The target is the bacterial protein bS18, a small, highly basic component of the small ribosomal subunit. Its sequence is: MAFRNSRNQGKKKRGTKRIRRRKLCPFTSDPQLAEALNYKNPKLLRRFISERGRIIPRRISGVNTSYQRKLSREIKRARVLALVPFTTVKY

The site has roughly three parts. One runs from Lys23 to Leu33 and includes Leu24, Pro26 and the acidic Asp30. Another is a helical stretch bearing Arg46, Arg47 and Phe48, followed by a loop with Glu51 and Arg52. The third extends from Ile56 to Gly62.

The binder is a 120-residue nanobody, numbered sequentially rather than by an antibody convention. It starts as: QVQLQESGGGLVQPGGSLRLSCAASGSGLRVYYEGWYRQDPGKGRELVALIFFDGYKTYAGSVKGRFTISRDNAKNTVYLEMSSLKPEDTAVYYCNARRVDSDGNGYNFWGQGTQVTVSS

Backbone model:
């Protein structure tokens, strides 16, 4: 089943694991964005929270594992300090 | 489904300019962010520029000040204006569109790529 919109390198052989290093993460590519990643920047944090207040998963945001952990921690801190919303249920 | 059509690549002299376009068509999924990545031979694909749903723009350090991303919502098209091009900018440029549906599920779409070559 095709995953033409995945990050396949066009070689769907079985094969060989010649995966080039990929710099897809916005935080890895933008040091100013990475420096601003803390609970005191709710505008930044809200870009990574869904309309229902859930933290957007890495598959969608492209954020790498280490930055996802930091992002999650800072969002949780910001929620406690009432700077960003908790998850809500819409009617 | 969203289909992406890239255009505007080509051969250009150092110092020159190009404008890349990525037109999106298909179902009415909501924009999360869109932009451009590029891939050099021998290196992985790297972010060039993104524009988020709220208008925030992010750029790789190597292109900041030379490239400008913008979006025309009426045409459902994202643009990358590239100026002061250098041989190091030679790469295949891929349009990327990240969308969300009304249930909050996310979707990630890639274009086929367009070659940009900056000859010395």
């Amino acid at each position: 089943m095709a995953f033409r919109n995945s990050r396949n390198q066009g070689k769907k052989k079985r094969g060989t694991k010649r995966i080039r290093r990929r710099k897809l993460c916005p935080f890895t590519s933008d040091p100013q964005l990475a420096e601003a990643l803390n609970y005191k920047n709710p505008k930044l944090l809200r870009r990574f929270i869904s309309e229902r207040g859930r933290i957007i998963p890495r598959r969608i945001s492209g954020v790498n594992t280490s930055y996802q952990r930091k992002l999650s921690r800072e969002i949780k801190r910001a929620r406690v300090l009432a700077l960003v919303p908790f998850t809500t249920v819409k009617y | 489904q969203v289909q992406l059509q890239e255009s505007g690549g080509g051969l250009v002299q150092p110092g020159g300019s190009l404008r890349l376009s990525c037109a999106a068509s298909g179902s009415g999924l909501r924009v999360y962010y869109e932009g451009w990545y590029r891939q050099d031979p021998g290196k992985g694909r790297e972010l060039v520029a993104l524009i988020f749903f709220d208008g925030y723009k992010t750029y790789a350090g190597s292109v900041k000040g030379r490239f400008t991303i913008s979006r025309d919502n009426a045409k459902n098209t994202v643009y990358l204006e590239m100026s002061s091009l250098k041989p190091e900018d030679t790469a295949v440029y891929y349009c990327n569109a990240r969308r969300v549906d009304s249930d909050g599920n996310g979707y990630n779409f890639w274009g086929q790529g367009t070659q940009v070559t900056v000859s010395s």

At the outset, the nanobody's CDR1 reaches the target's Glu51, Arg47, Ile56, Ile60 and Ser61, while CDR2 meets Arg47, Phe48, Asp30 and Leu33. The framework lies along Lys23, Leu24 and Ser29, and CDR3 touches Ile60. All structures and outcomes described here come from computation, not from measurement. Each step alters the current lead, the best design so far, and is judged against it. Replaced residues always belong to the binder.

The first step pairs Lys57→Ile in CDR2 with Asn108→Asp in CDR3. Neither original residue has a steady contact with the target. The variant comes out far behind in the prediction and has no reliable placement on bS18. Both replacements make the binder more negative, which might seem to suit a basic partner, but the contacts do not explain the loss, and this step cannot apportion it.

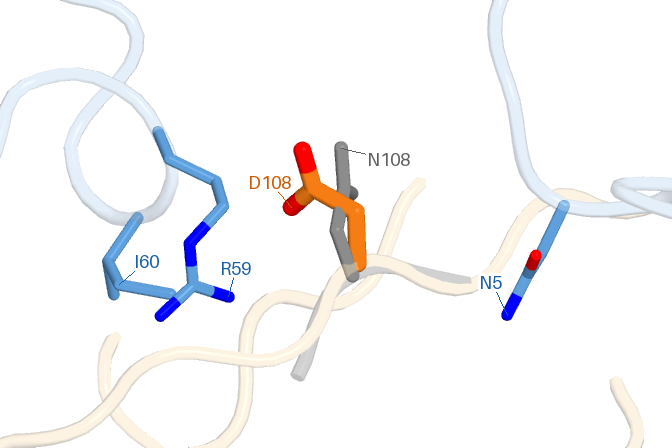
Binder Asn108→Asp, overlaid on the lead's pose near Asn5, Arg59 and Ile60, with the old side chain gray, the new one orange and target residues blue. The close-ups each come from a single predicted structure, whose polar contacts are dashed; only those that persist from model to model count as bonds in the text.

Next comes Tyr33→Met in CDR1, where the tyrosine rests on the target's Ser61 and hydrogen-bonds to its backbone. The prediction is essentially unchanged, and Tyr33 stays. Methionine keeps the packing without the bond. Elsewhere, the binder's Arg98 settles against Ile60 and its Glu46 leaves Lys23. The hydrogen bond seems dispensable when another side chain covers Ser61.

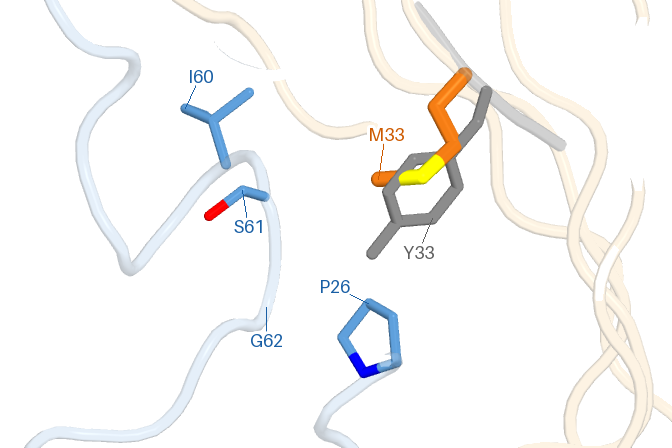
Tyr33→Met beside the target's Pro26, Ile60, Ser61 and Gly62.

Tyr56→Ile alters a CDR2 residue that hydrogen-bonds to the target's Asp30 and lies against Leu33 and Arg47. This variant is expected to be a weaker binder, and its position on the target is uncertain. Isoleucine is hydrophobic but shorter, with neither a flat ring nor a hydroxyl, so it probably cannot bridge these parts of the site.

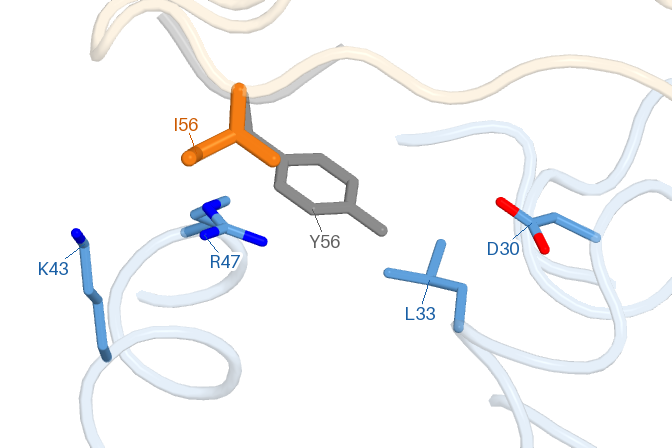
Tyr56→Ile among the target's Asp30, Leu33, Lys43 and Arg47.

Phe52→Asn, also in CDR2, replaces a ring that sits against the target's Arg47 and Phe48. Predicted binding falls sharply, and no dependable pose emerges. An aromatic ring suits both a neighbouring phenylalanine and the long side chain of arginine, whereas a small polar amide likely leaves this patch poorly covered.

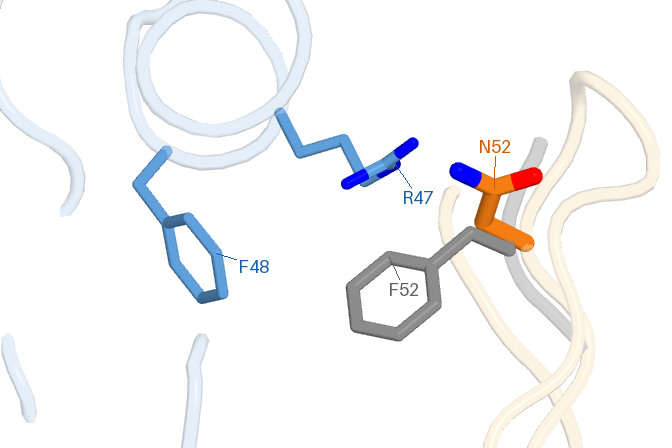
Phe52→Asn, overlaid on the lead's pose at the target's Arg47 and Phe48.

Another step makes Asn108→Asp alone, at the CDR3 position with no steady target contact. The design comes out far behind in the prediction, again without a settled placement. This replacement is therefore enough to produce a loss like that of the first step, leaving the effect of Lys57→Ile unknown. Aspartate nearly matches asparagine in shape, so its charge or altered hydrogen bonding may be responsible, perhaps by disturbing the loop.

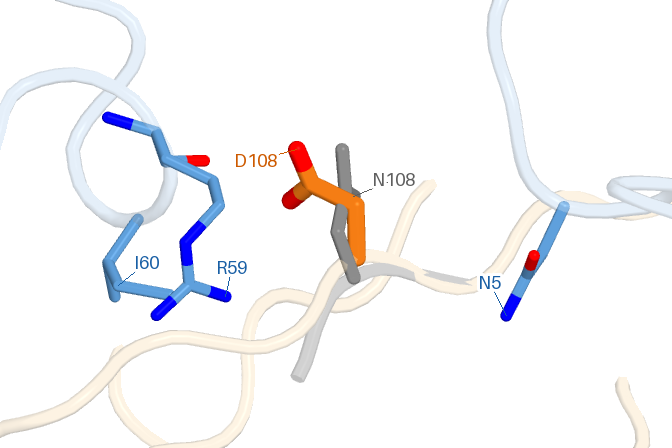
Asn108→Asp, overlaid on the lead's pose near the target's Asn5, Arg59 and Ile60.

Asn108→Gln lengthens the same noncontacting side chain by one carbon. The variant draws level in the prediction, so the starting design remains the current lead. Glutamine reaches the backbone of the target's Arg59 with a hydrogen bond, to no net benefit. The position appears to accept a neutral amide of either length much more readily than a carboxylate.

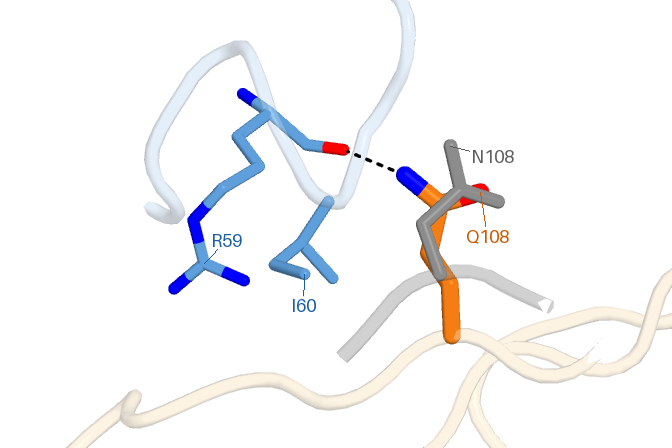
Asn108→Gln beside the target's Arg59 and Ile60.

Phe53→Tyr adds a hydroxyl to a CDR2 ring that rests on the target's Arg47. The variant comes out ahead in the prediction and becomes the current lead. Tyrosine keeps that packing and hydrogen-bonds to the backbone of Arg46, while the binder's Ser102 gains a backbone-to-backbone bond with Glu51. Adding a polar anchor without sacrificing the ring is a plausible source of the gain.

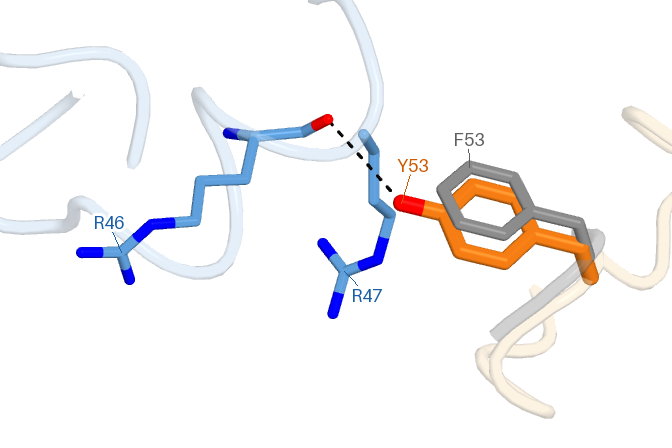
Phe53→Tyr at the target's Arg46 and Arg47.

The following step combines Thr58→Ser in CDR2 with Val100→Tyr in CDR3. The threonine packs against and hydrogen-bonds to the target's Asp30, and the valine has no steady partner. The result is expected to be a stronger binder, and both replacements are carried forward. Serine retains the bond to Asp30, while Tyr100 only grazes Glu51. The binder's Gly61 gains a backbone bond with Ser29, but its Ser102 loses backbone bonds to Ser50, Glu51 and Arg52. The interface may be seating differently, and neither replacement can be credited alone.

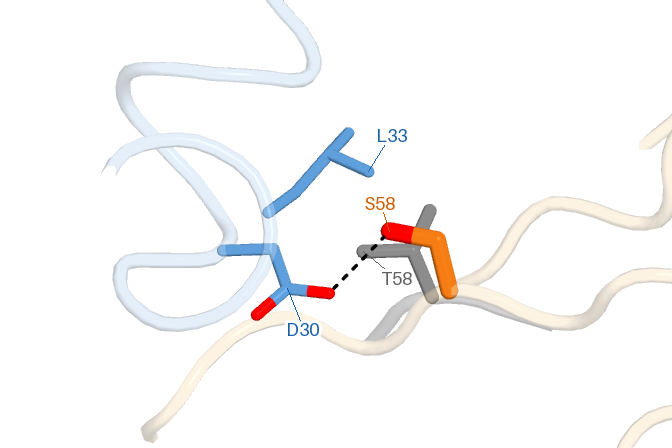
Thr58→Ser beside the target's Asp30 and Leu33.

Tyr33→His and Tyr53→Trp are then made together. Tyr33 packs against and bonds to the target's Ser61. Tyr53 lies on Arg47, its bond to Arg46 no longer evident in the current lead. The pair falls far behind in the prediction, with no convincing arrangement of the complex. Histidine may cover Ser61 less well than tyrosine or methionine, or tryptophan may be too bulky beside Arg47, but the effects cannot be separated.

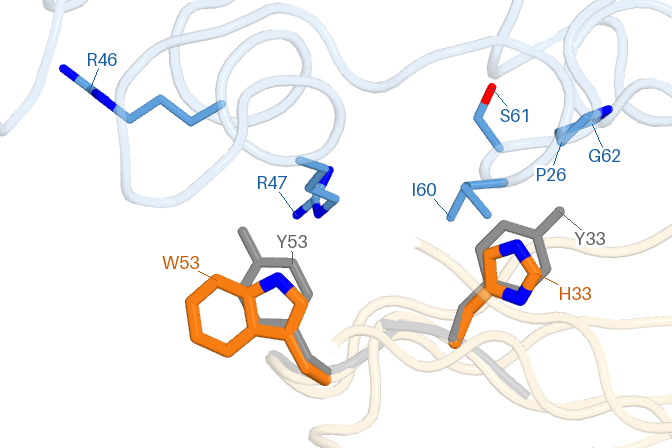
Tyr33→His and Tyr53→Trp, overlaid on the lead's pose with the target's Pro26, Arg46, Arg47 and Ile60 to Gly62.

Gly106→Thr introduces a side chain where CDR3 just brushes the target's Arg59 and Ile60. A much weaker binder is predicted, even though the threonine now packs against Ile60. Glycine permits close approach and backbone angles that a branched residue resists, so the new contact may come at the price of crowding or a strained loop.

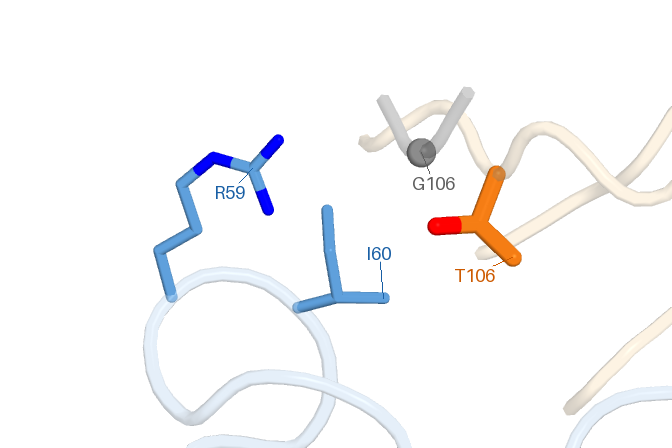
Gly106→Thr beside the target's Arg59 and Ile60.

Ser58→Gly removes the CDR2 side chain that hydrogen-bonds to the target's Asp30. In the prediction, the variant trails by a wide margin and finds no definite position. Threonine and serine both offer the carboxylate a hydroxyl, which suggests that this bond matters, although glycine could also loosen the backbone.

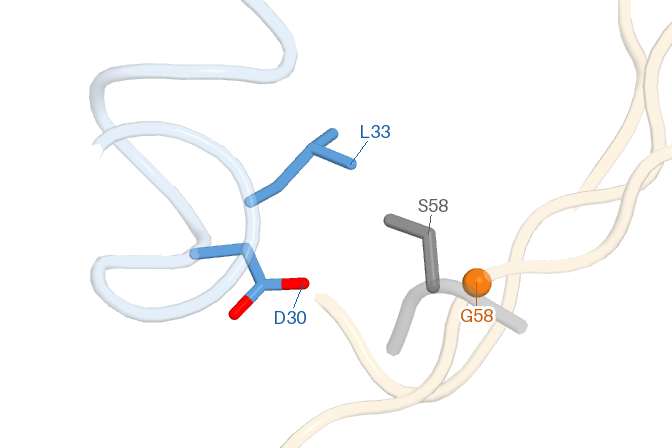
Ser58→Gly near the target's Asp30 and Leu33.

Tyr53→Gly takes away the CDR2 ring lying on the target's Arg47. The design is expected to bind far more weakly. Glycine makes no steady contact, and since phenylalanine and tyrosine both cover the arginine, the lost aromatic surface is the likely cause.

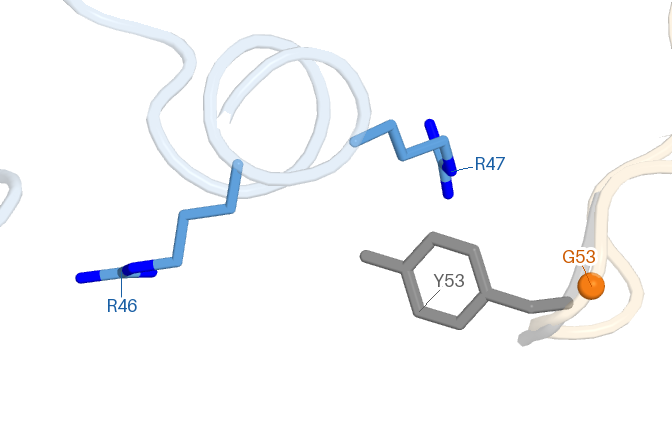
Tyr53→Gly at the target's Arg46 and Arg47.

Two CDR2 neighbours change next, Ser58→Asn and Tyr59→His. The serine bonds to the target's Asp30, and the tyrosine lightly touches Ser29 and Asp30. This combination comes out well behind in the prediction. The binder shifts, with Asn58 resting on Leu33 instead of bonding to Asp30, and His59 making no steady contact. Its Tyr33 now meets Pro26, and its Leu47 trades a backbone bond with Lys23 for one with Ser29 and packs against Asp30. The binder's Arg30 loses its salt bridge to Glu51, and Tyr53 leaves Arg47. Losing the hydroxyl at 58 may start this slippage, though His59 could contribute.

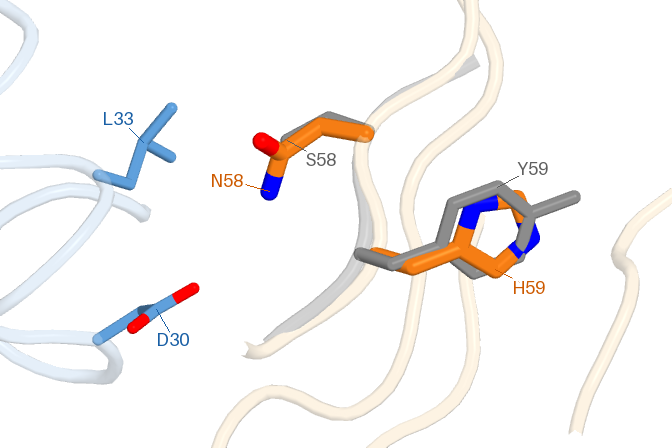
Ser58→Asn and Tyr59→His near the target's Asp30 and Leu33, with the earlier binder overlaid on the variant's pose.

Arg99→Tyr exchanges a CDR3 residue that has no steady contact with the target. The prediction puts the variant ahead, making it the current lead. Tyrosine has no steady partner either, and the only new contact is between the framework's Leu47 and the target's Leu24. The contacts offer little explanation. A better-supported loop or less positive charge near a basic target is conceivable, though Asn108→Asp shows that lowering the charge is no general remedy.

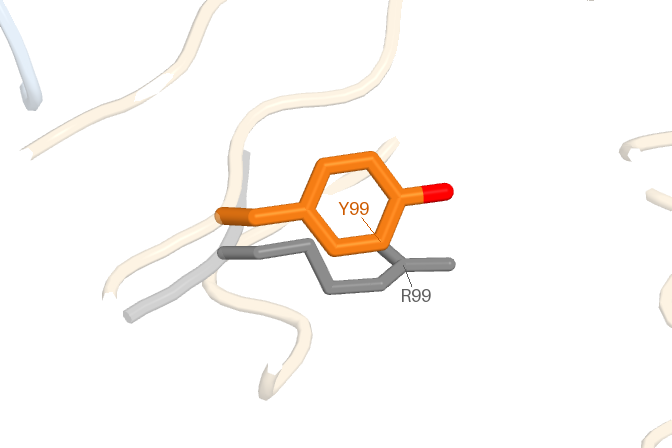
Arg99→Tyr, with no target residue close enough to be drawn.

A further step joins Arg98→Tyr and Gly106→Ser in CDR3. The arginine hydrogen-bonds to the backbone of the target's Ile60, which the glycine only skims. The variant is predicted to be a far weaker binder and has no trustworthy pose. It gives up the arginine's hydrogen-bonding group and adds a side chain where threonine was poorly tolerated, so either replacement could be responsible.

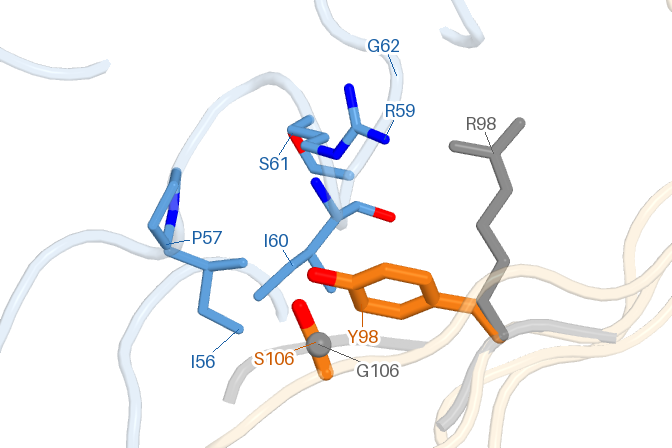
Arg98→Tyr and Gly106→Ser, overlaid on the lead's pose beside the target's Ile56, Pro57 and Arg59 to Gly62.

Ser102→Tyr enlarges a CDR3 residue whose backbone, in the current lead, hydrogen-bonds to the target's Arg52. The prediction barely moves, and serine is kept. The ring lies against Glu51 and Arg52 while the backbone bond disappears, apparently an even trade.

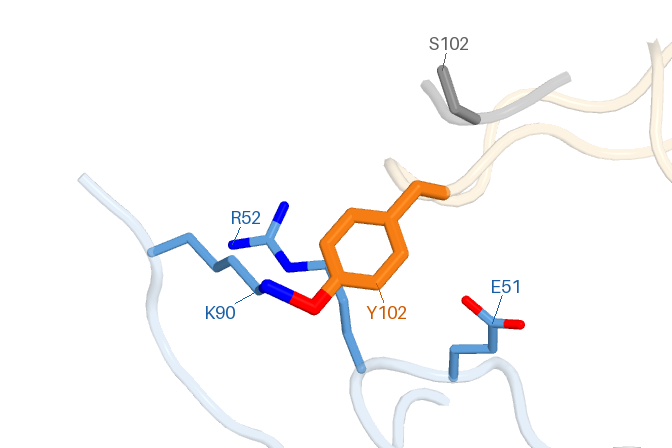
Ser102→Tyr near the target's Glu51, Arg52 and Lys90.

The best design overall carries Phe53→Tyr, Thr58→Ser, Arg99→Tyr and Val100→Tyr. It comes out far ahead of the start in the prediction, with a confidently modelled interface. Its sequence is: QVQLQESGGGLVQPGGSLRLSCAASGSGLRVYYEGWYRQDPGKGRELVALIFYDGYKSYAGSVKGRFTISRDNAKNTVYLEMSSLKPEDTAVYYCNARYYDSDGNGYNFWGQGTQVTVSS

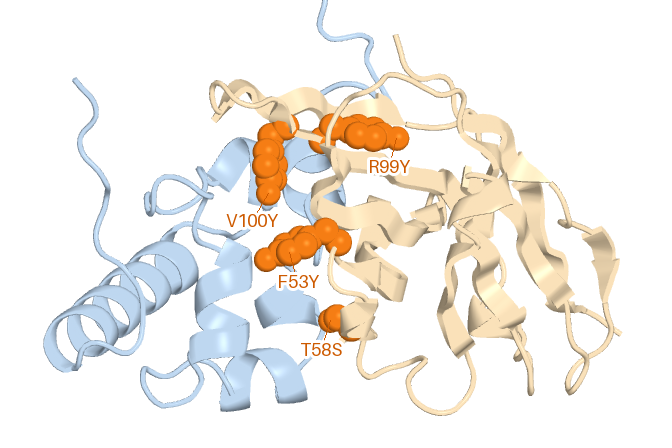
The final complex, with the target pale blue, the binder pale orange and side chains that differ from the start as orange spheres.

For this target, the predictions favor aromatic cover around Arg47, supplied by the binder's Phe52, Tyr53 and Tyr56, with Phe52 also meeting Phe48 and Tyr56 reaching Leu33. They favor a small hydroxyl-bearing residue at binder position 58 facing Asp30, glycine at 106 beside Ile60, and a neutral amide at 108. Tyrosine is preferred over arginine at 99, for uncertain reasons. Position 33 accepts tyrosine or methionine against Ser61, and 102 accepts serine or tyrosine.

Other modelled contacts are never tested individually. The binder's Tyr32 lies against Ile56, Ile60 and Ser61, Arg98 bonds to the Ile60 backbone, and framework residues Tyr37, Arg45 and Leu47 cover Leu24. Salt bridges join the binder's Arg30, Asp54, Lys64 and Asp103 to the target's Glu51, Arg47, Asp30 and Arg52, respectively.

The predictions disfavor trading the CDR2 rings for smaller side chains, removing the hydroxyl at 58, putting threonine at 106, and placing aspartate at 108, however inviting an acidic residue looks against so basic a protein.